Substitutions in a minibinder against a Bacillus SIS domain protein

A phenylalanine juts from a helix of the target, an SIS domain-containing protein from Bacillus sp. T3, in a hydrophobic patch bordered by charged residues. The binder is a helical design of 77 residues. Every structure and outcome here comes from computation, and none from a laboratory measurement.

Target sequence: MEIIENIPREQIERIVKQISSSRRVVILGFEKHQIQALELQKKILLAGKFCECNTNIFKQMDALDTLTEADMIITISIQGQLLSEEFLLFEKIKRTKGKSLLITFSKPHQHPNLFDEILQCGKIENSAVSSQTLLRLFDVLFH

Starting binder sequence: MPTREEIISSARRDAEELLERFRREGNATREEIFIAFGALLFRYLDLADENGLSPEAPDELLDIAIEYARRSLSLLQ

Here is the predicted structure of the unmutated complex.
């Protein structure tokens, strides 16, 4: 059965409710995940929610500095590699206000509980599979 | 037993040295710059933890790494 269908219904409901109740959303996608991040931004905008998605890491960090507890952060990370631009950004997120969601294919021990919610999309097989899985997830979130 | 001030000063000095190396050599890639400042941050976060420093020290160390990574990446333009 598909990995997305194994995600607890309660978690999906929490995420949808958090997006809906947030004043605005900042989406952080790293270099090879930027297409999926922009697609998520489009779906959130079509749902009527203010949503920012920057492609430059320093603009992403600047956006994080403007967040309040009423705002939400959604991070899409497929691998969570140490000593990469993900590392600096994750350390920045620890110090940022707002409710944080990580959507990831990495194992929990690679992303210690730094986020308010972590959505595991299962085991990564290759970039094509992970991209399709993310698109299906977004359809579920906004169905 | 290094103090918070000594750790922060050492991190800033190391970051400045990395920036000057990148400026002098002129051939760094985006990936090399992030690896360098990530490694610097990782090392100093460990040192701060080992010395039981307050949460303000990790905040300052992160700010240093981000500041110098940003300045180093501007050299690529």

That phenylalanine is target F58. Its patch includes M61, F87 and L88, with D62, E85, E91, K92 and R95 around the rim. All substitutions are in the binder, and each mutant is built from the running best, initially the starting design.

1. Binder I35 grazes target L83, and I66 rests against target F58 and M61. If I35→A and I66→L were made, would binding suffer? Yes, predicted binding suffers badly, and the mutant has no reliable placement. Leucine's different branching may fit the patch poorly, though the alanine could also be responsible.

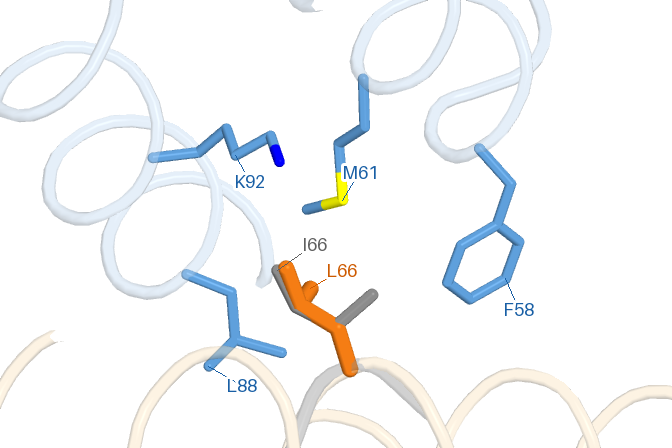
I66→L laid onto the earlier pose near target F58 and M61, with the old side chain gray, the new one orange and target residues blue. These views use one predicted model apiece and draw its polar contacts as dashes; the text goes by what most predictions agree on, which may be fewer bonds.

2. Binder R30 forms a salt bridge with target E85, I35 skims target L83, and L62 lies against target E91, K92 and R95. Are R30→S, I35→L and L62→I together a gain or a loss? Seemingly a large loss, with no dependable complex predicted. Serine cannot keep the charge pair, which is one plausible cause.

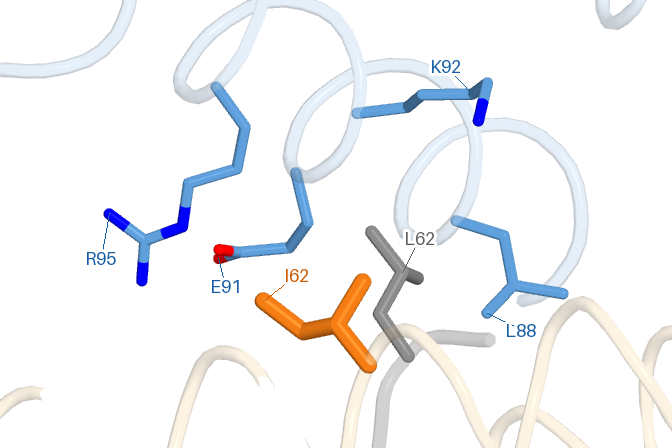
L62→I beside target L88, E91, K92 and R95.

3. Binder F42 meets target L82 and F87, A65 just reaches target L88, and S72 has no consistent partner. How does a mutant with F42→E, A65→V and S72→A compare with the running best? It probably underperforms by far, and its position is uncertain. Trading a ring for a negative charge near the target's glutamates may be costly, as may valine's added bulk.

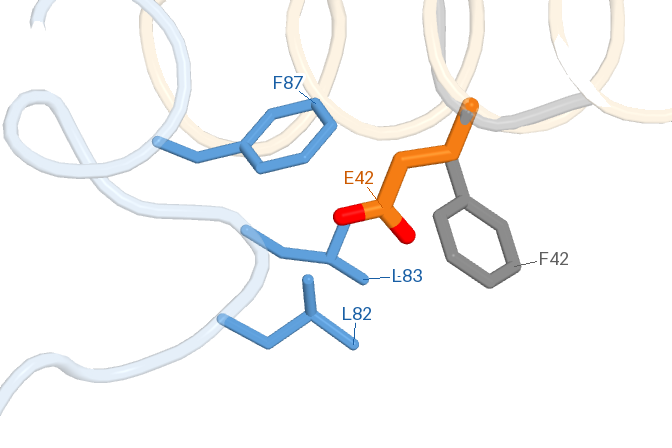
F42→E laid onto the earlier pose near target L82, L83 and F87.

4. Binder F34 nestles among target I57, F58, E85 and L88, while L41 contacts target F87, L88 and E91. Where do F34→Y and L41→R leave the design? Far behind the running best in predicted binding, without a settled pose. Both bring polar groups into largely hydrophobic surroundings, where shedding water may go unrewarded.

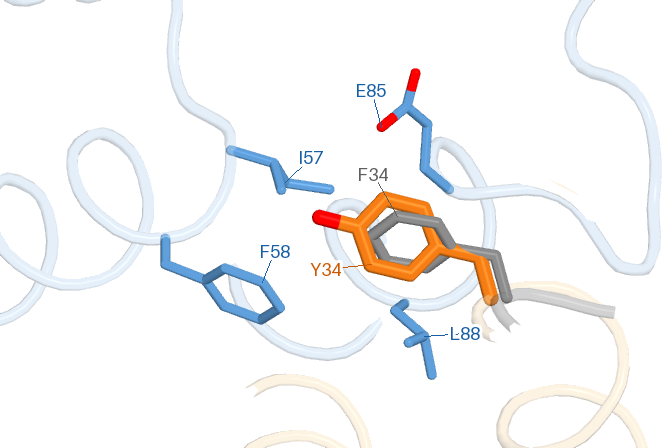
F34→Y laid onto the earlier pose among target I57, F58, E85 and L88.

5. Binder A69 lightly touches target F58 and L88, while R70 lies along target F58 and pairs with target D62. Would A69→T and R70→V hurt binding? Yes, severely, according to a prediction that leaves the new contacts unresolved. Valine has neither arginine's reach nor its charge, so it probably cannot serve both partners.

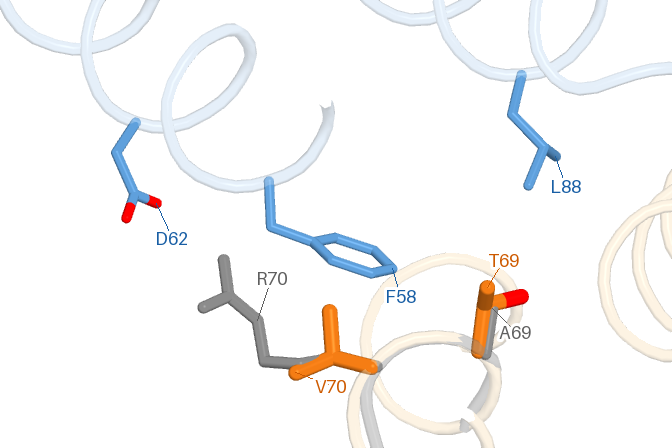
A69→T and R70→V laid onto the earlier pose near target F58, D62 and L88.

6. Binder I66 covers target F58 and M61, and R70 engages target F58 and D62. Is I66→L with R70→Y a gain or a loss? Seemingly a heavy loss, with no trustworthy arrangement modelled. Tyrosine gives up the salt bridge, but I66→L also features in mutant 1, so both are suspects.

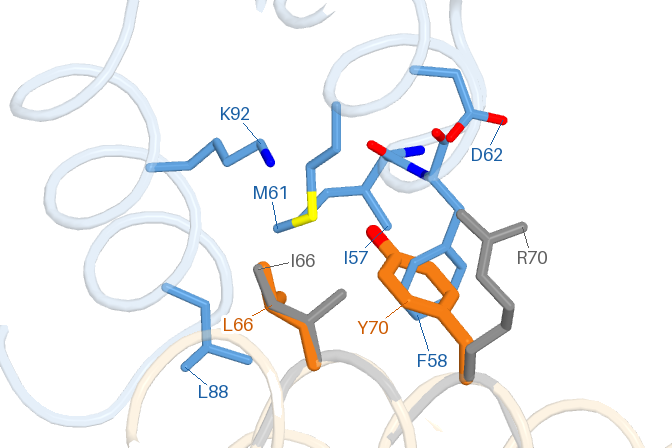
R70→Y and I66→L laid onto the earlier pose near target F58, M61 and D62.

7. Binder R30 pairs with target E85, while F34 and L41 both press on target L88 and its neighbours. How do R30→V, F34→M and L41→I fare against the running best? They are expected to do much worse, and the mutant cannot be placed reliably. All three replacements are hydrophobic, which suggests that greasiness alone cannot stand in for shape and charge.

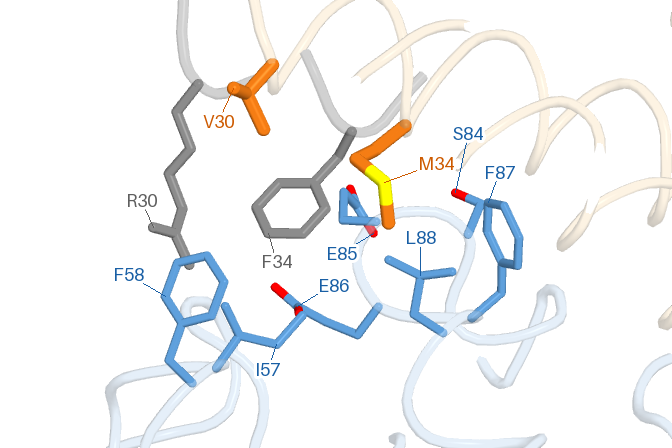
F34→M and R30→V near target F58, S84, E85 and L88.

8. Binder P58, in a loop, brushes target R95, and R70 spans target F58 and D62. Where does a mutant with P58→W and R70→H stand? Far behind the running best, with an unsettled predicted pose. Histidine, short and mostly neutral, is probably a poor partner for aspartate, and tryptophan may disturb the loop.

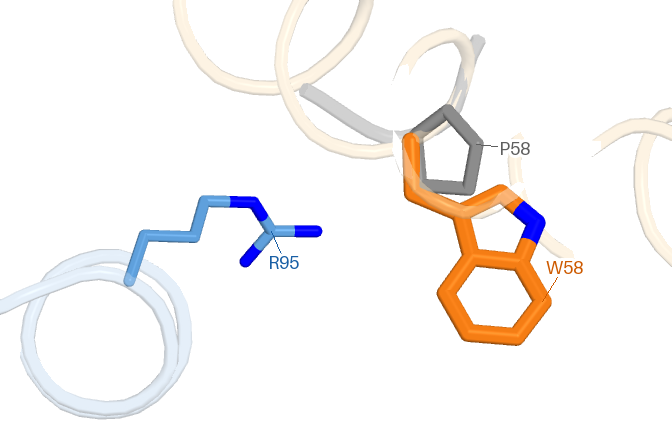
P58→W laid onto the earlier pose beside target R95.

9. Binder F34 and R70 both lean on target F58, and R70 also bridges to target D62. Would binding suffer with F34→Y and R70→Q? Yes, the computed drop is large, and no clear interface emerges. An added hydroxyl and a lost charge look modest, but one or both may upset the fit around that ring.

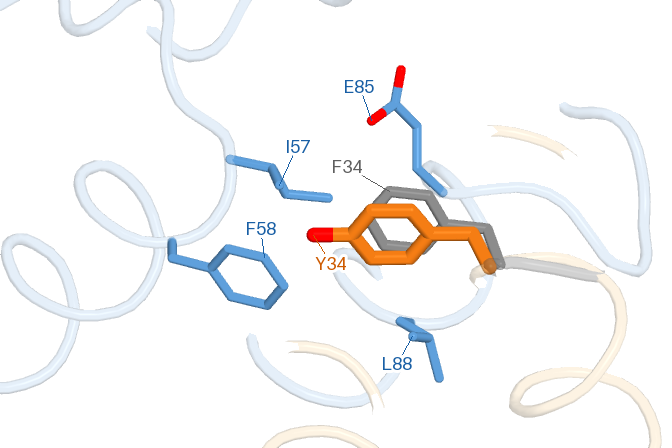
F34→Y laid onto the earlier pose beside target I57, F58, E85 and L88.

10. Binder L41 sits against target F87, L88 and E91, and L45 just reaches that glutamate. Do L41→P and L45→A make a gain or a loss? Seemingly a steep loss, with no firm placement predicted. Proline lacks the backbone hydrogen that a helix relies on, so it may distort the binder's second helix.

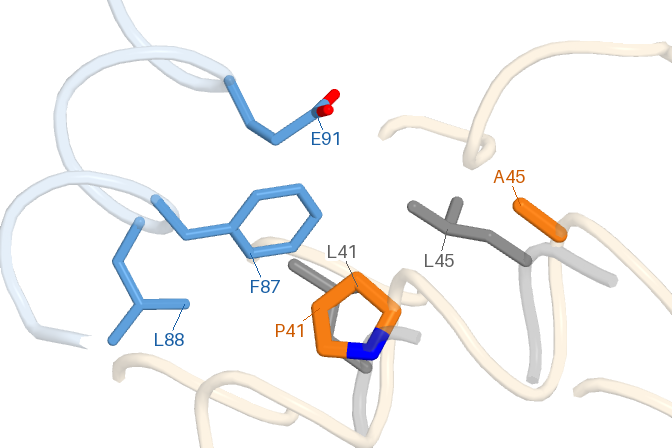
L41→P and L45→A near target F87, L88 and E91.

11. Binder F34 contacts target I57, F58, E85 and L88, and R70 contacts target F58 and D62. How does F34→H with R70→Y measure up to the running best? It probably falls far short, and its modelled contacts are unreliable. Both newcomers are aromatic, but histidine's polarity or the missing positive charge could outweigh that.

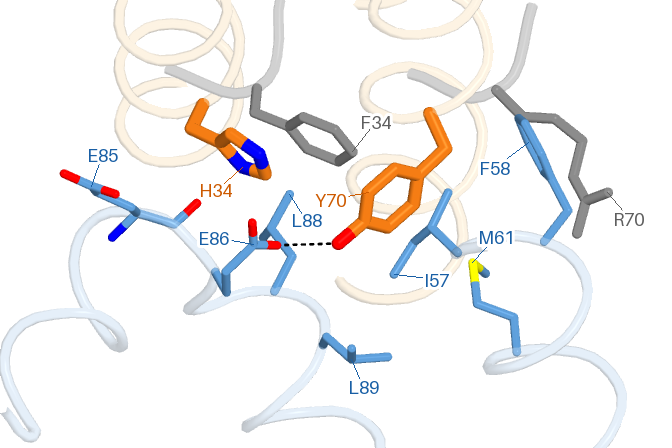
F34→H and R70→Y near target F58, M61, E85 and L88.

12. Binder L41 meets target F87, L88 and E91, while A65 grazes target L88. Where do L41→K and A65→I put the mutant? Far behind the running best, with no convincing complex predicted. Lysine could in principle pair with the glutamate, but partly burying its charge, or crowding in isoleucine, may cost more.

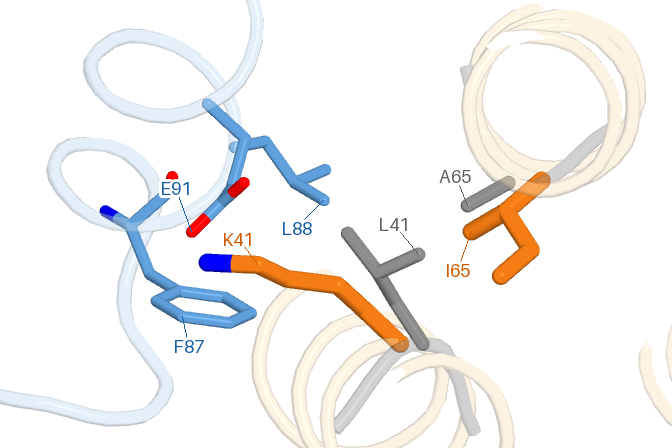
L41→K and A65→I laid onto the earlier pose near target F87, L88 and E91.

13. Binder P58 skims target R95, and L62 rests on target E91, K92 and R95. If P58→Q and L62→A were made, would binding suffer? Yes, predicted binding falls sharply and the pose is uncertain. Alanine probably cannot cover the carbon stems of those charged side chains, and losing proline may loosen the loop.

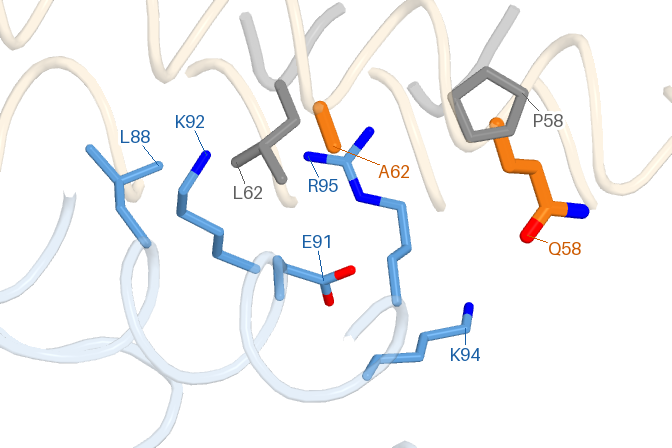
L62→A and P58→Q near target E91, K92 and R95.

14. Binder D59 forms a salt bridge with target R95, and A69 makes slight contact with target F58 and L88. Is D59→E with A69→F a gain or a loss? Seemingly a major loss, with no secure placement computed. The charge is preserved, so size is the likelier problem, especially a ring where only a methyl group sat.

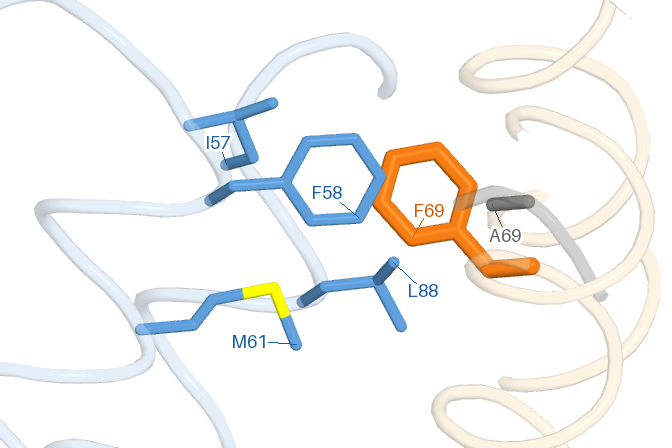
A69→F among target I57, F58, M61 and L88.

15. Binder F42 lies against target L82 and F87, while loop residue A57 has no lasting target contact. How do F42→R and A57→G compare with the running best? They probably outperform it, and both are carried forward. In the model, R42 keeps contact with target F87 and hydrogen bonds to the backbone of target L83. A long stem with a hydrogen-donating tip may suit this edge in a way glutamate cannot. G57 stays clear of the target but could help through loop flexibility.

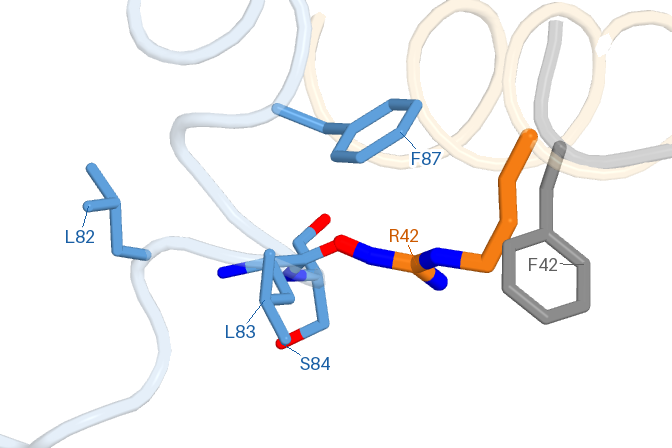
F42→R beside target L82, L83, S84 and F87.

16. Binder S9, in the first helix, has no regular target partner, and I35 now rests against target E85. Where does a mutant with S9→A and I35→Q stand? Far ahead in predicted binding, so it becomes the running best. A9 remains off the interface and Q35 only brushes target L83, so these contacts do not explain the gain. Alanine may steady its helix, or glutamine may suit a partly exposed position.

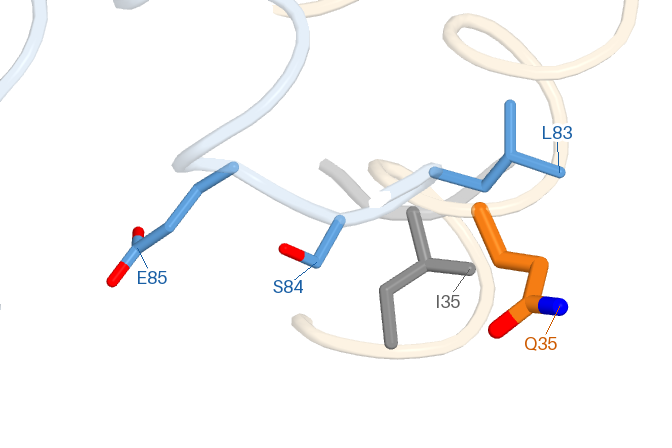
I35→Q beside target L83, S84 and E85.

17. Binder F34 now contacts target F58, S84, E85 and L88, while R70 still engages target F58 and D62. Would F34→K and R70→K harm binding? Yes, the predicted harm is large, and neither is kept. The binder shifts: K34 only grazes target F87, K70 pairs with target E91 instead, and R30 loses its bridge to target E85. Replacing a hydrophobic anchor with a charge plausibly drives the move, though either lysine could contribute.

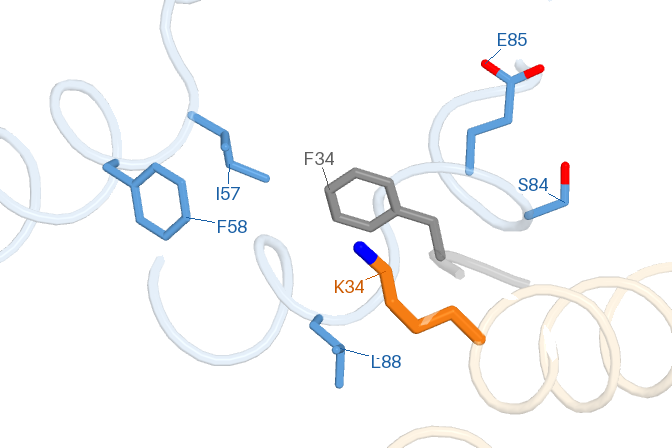
F34→K with target I57, F58, S84, E85 and L88.

18. Binder L45 now presses on target E91, G52 sits in a loop without a target partner, and L73 touches target F58. Are L45→D, G52→E and L73→I a gain or a loss? Seemingly a gain in predicted binding, giving a new running best. I73 keeps the contact with target F58, and E52 finds no partner. D45 puts a negative charge near target E91, which should repel it, and binder L41 loses touch with target L88. The contacts leave this improvement unexplained.

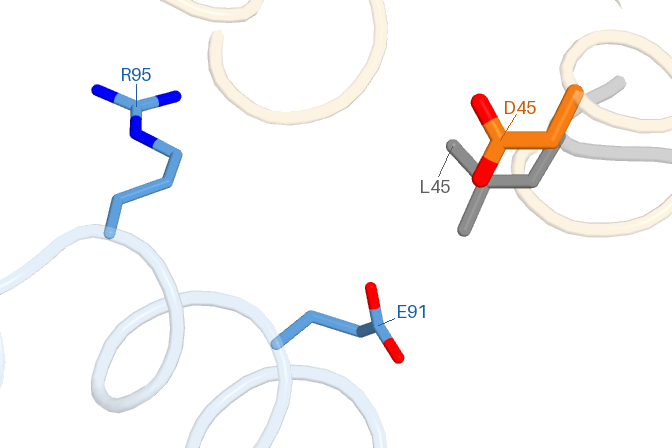
L45→D near target E91 and R95.

19. Binder F34 sits among target F58, S84, E85 and L88, and R42 lies along target F87. Where do F34→L and R42→Q leave the mutant? Far behind the running best, as predicted here. L34 retains only target E85, while Q42 still meets target F87. Binder Q35 and L41 gain contacts with target S84 and L88 respectively, but binder E31 loses its hydrogen bond to target S84. Leucine seems too small to span the patch, although losing arginine may matter too.

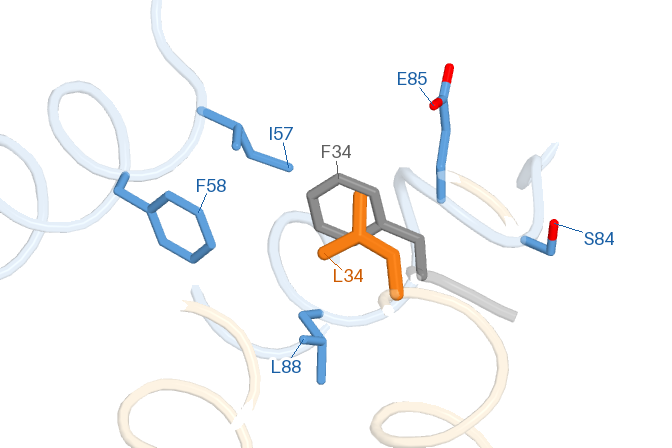
F34→L with target I57, F58, S84, E85 and L88.

The best design overall is mutant 18, predicted to bind far better than the start and with a confidently modelled interface. It carries S9→A, I35→Q, F42→R, L45→D, G52→E, A57→G and L73→I.

Final binder sequence: MPTREEIIASARRDAEELLERFRREGNATREEIFQAFGALLRRYDDLADENELSPEGPDELLDIAIEYARRSISLLQ

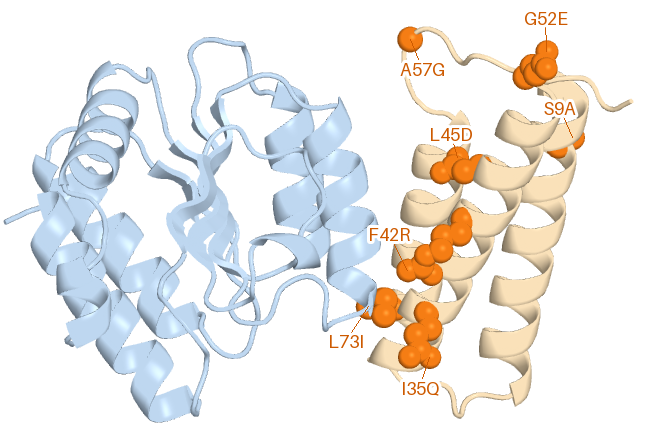
The whole final complex, with the target pale blue, the binder pale orange and the side chains that differ from the start as orange spheres.

What does this target want from a binder? The predictions favor surrounding target F58 with a phenylalanine at binder position 34, aliphatic side chains at 66 and 73, a small one at 69, and an arginine at 70 that also reaches target D62. Binder leucines at 41 and 62 extend the cover toward target F87 and the stems of E91, K92 and R95. Around the rim, binder R30 pairs with target E85, binder E31 hydrogen bonds to target S84, and binder D59 and D63 hold target R95.

The predictions also favor making changes at the edges, where the improved designs carry arginine at 42 and glutamine at 35. They argue against smaller or more polar residues at 34, replacing R70, a charge or proline at 41, and extra bulk at 65 or 69. Every mutant combines substitutions, so these preferences are inferences, and the like-charge pairing of binder D45 with target E91 is best read as tolerated rather than worth copying.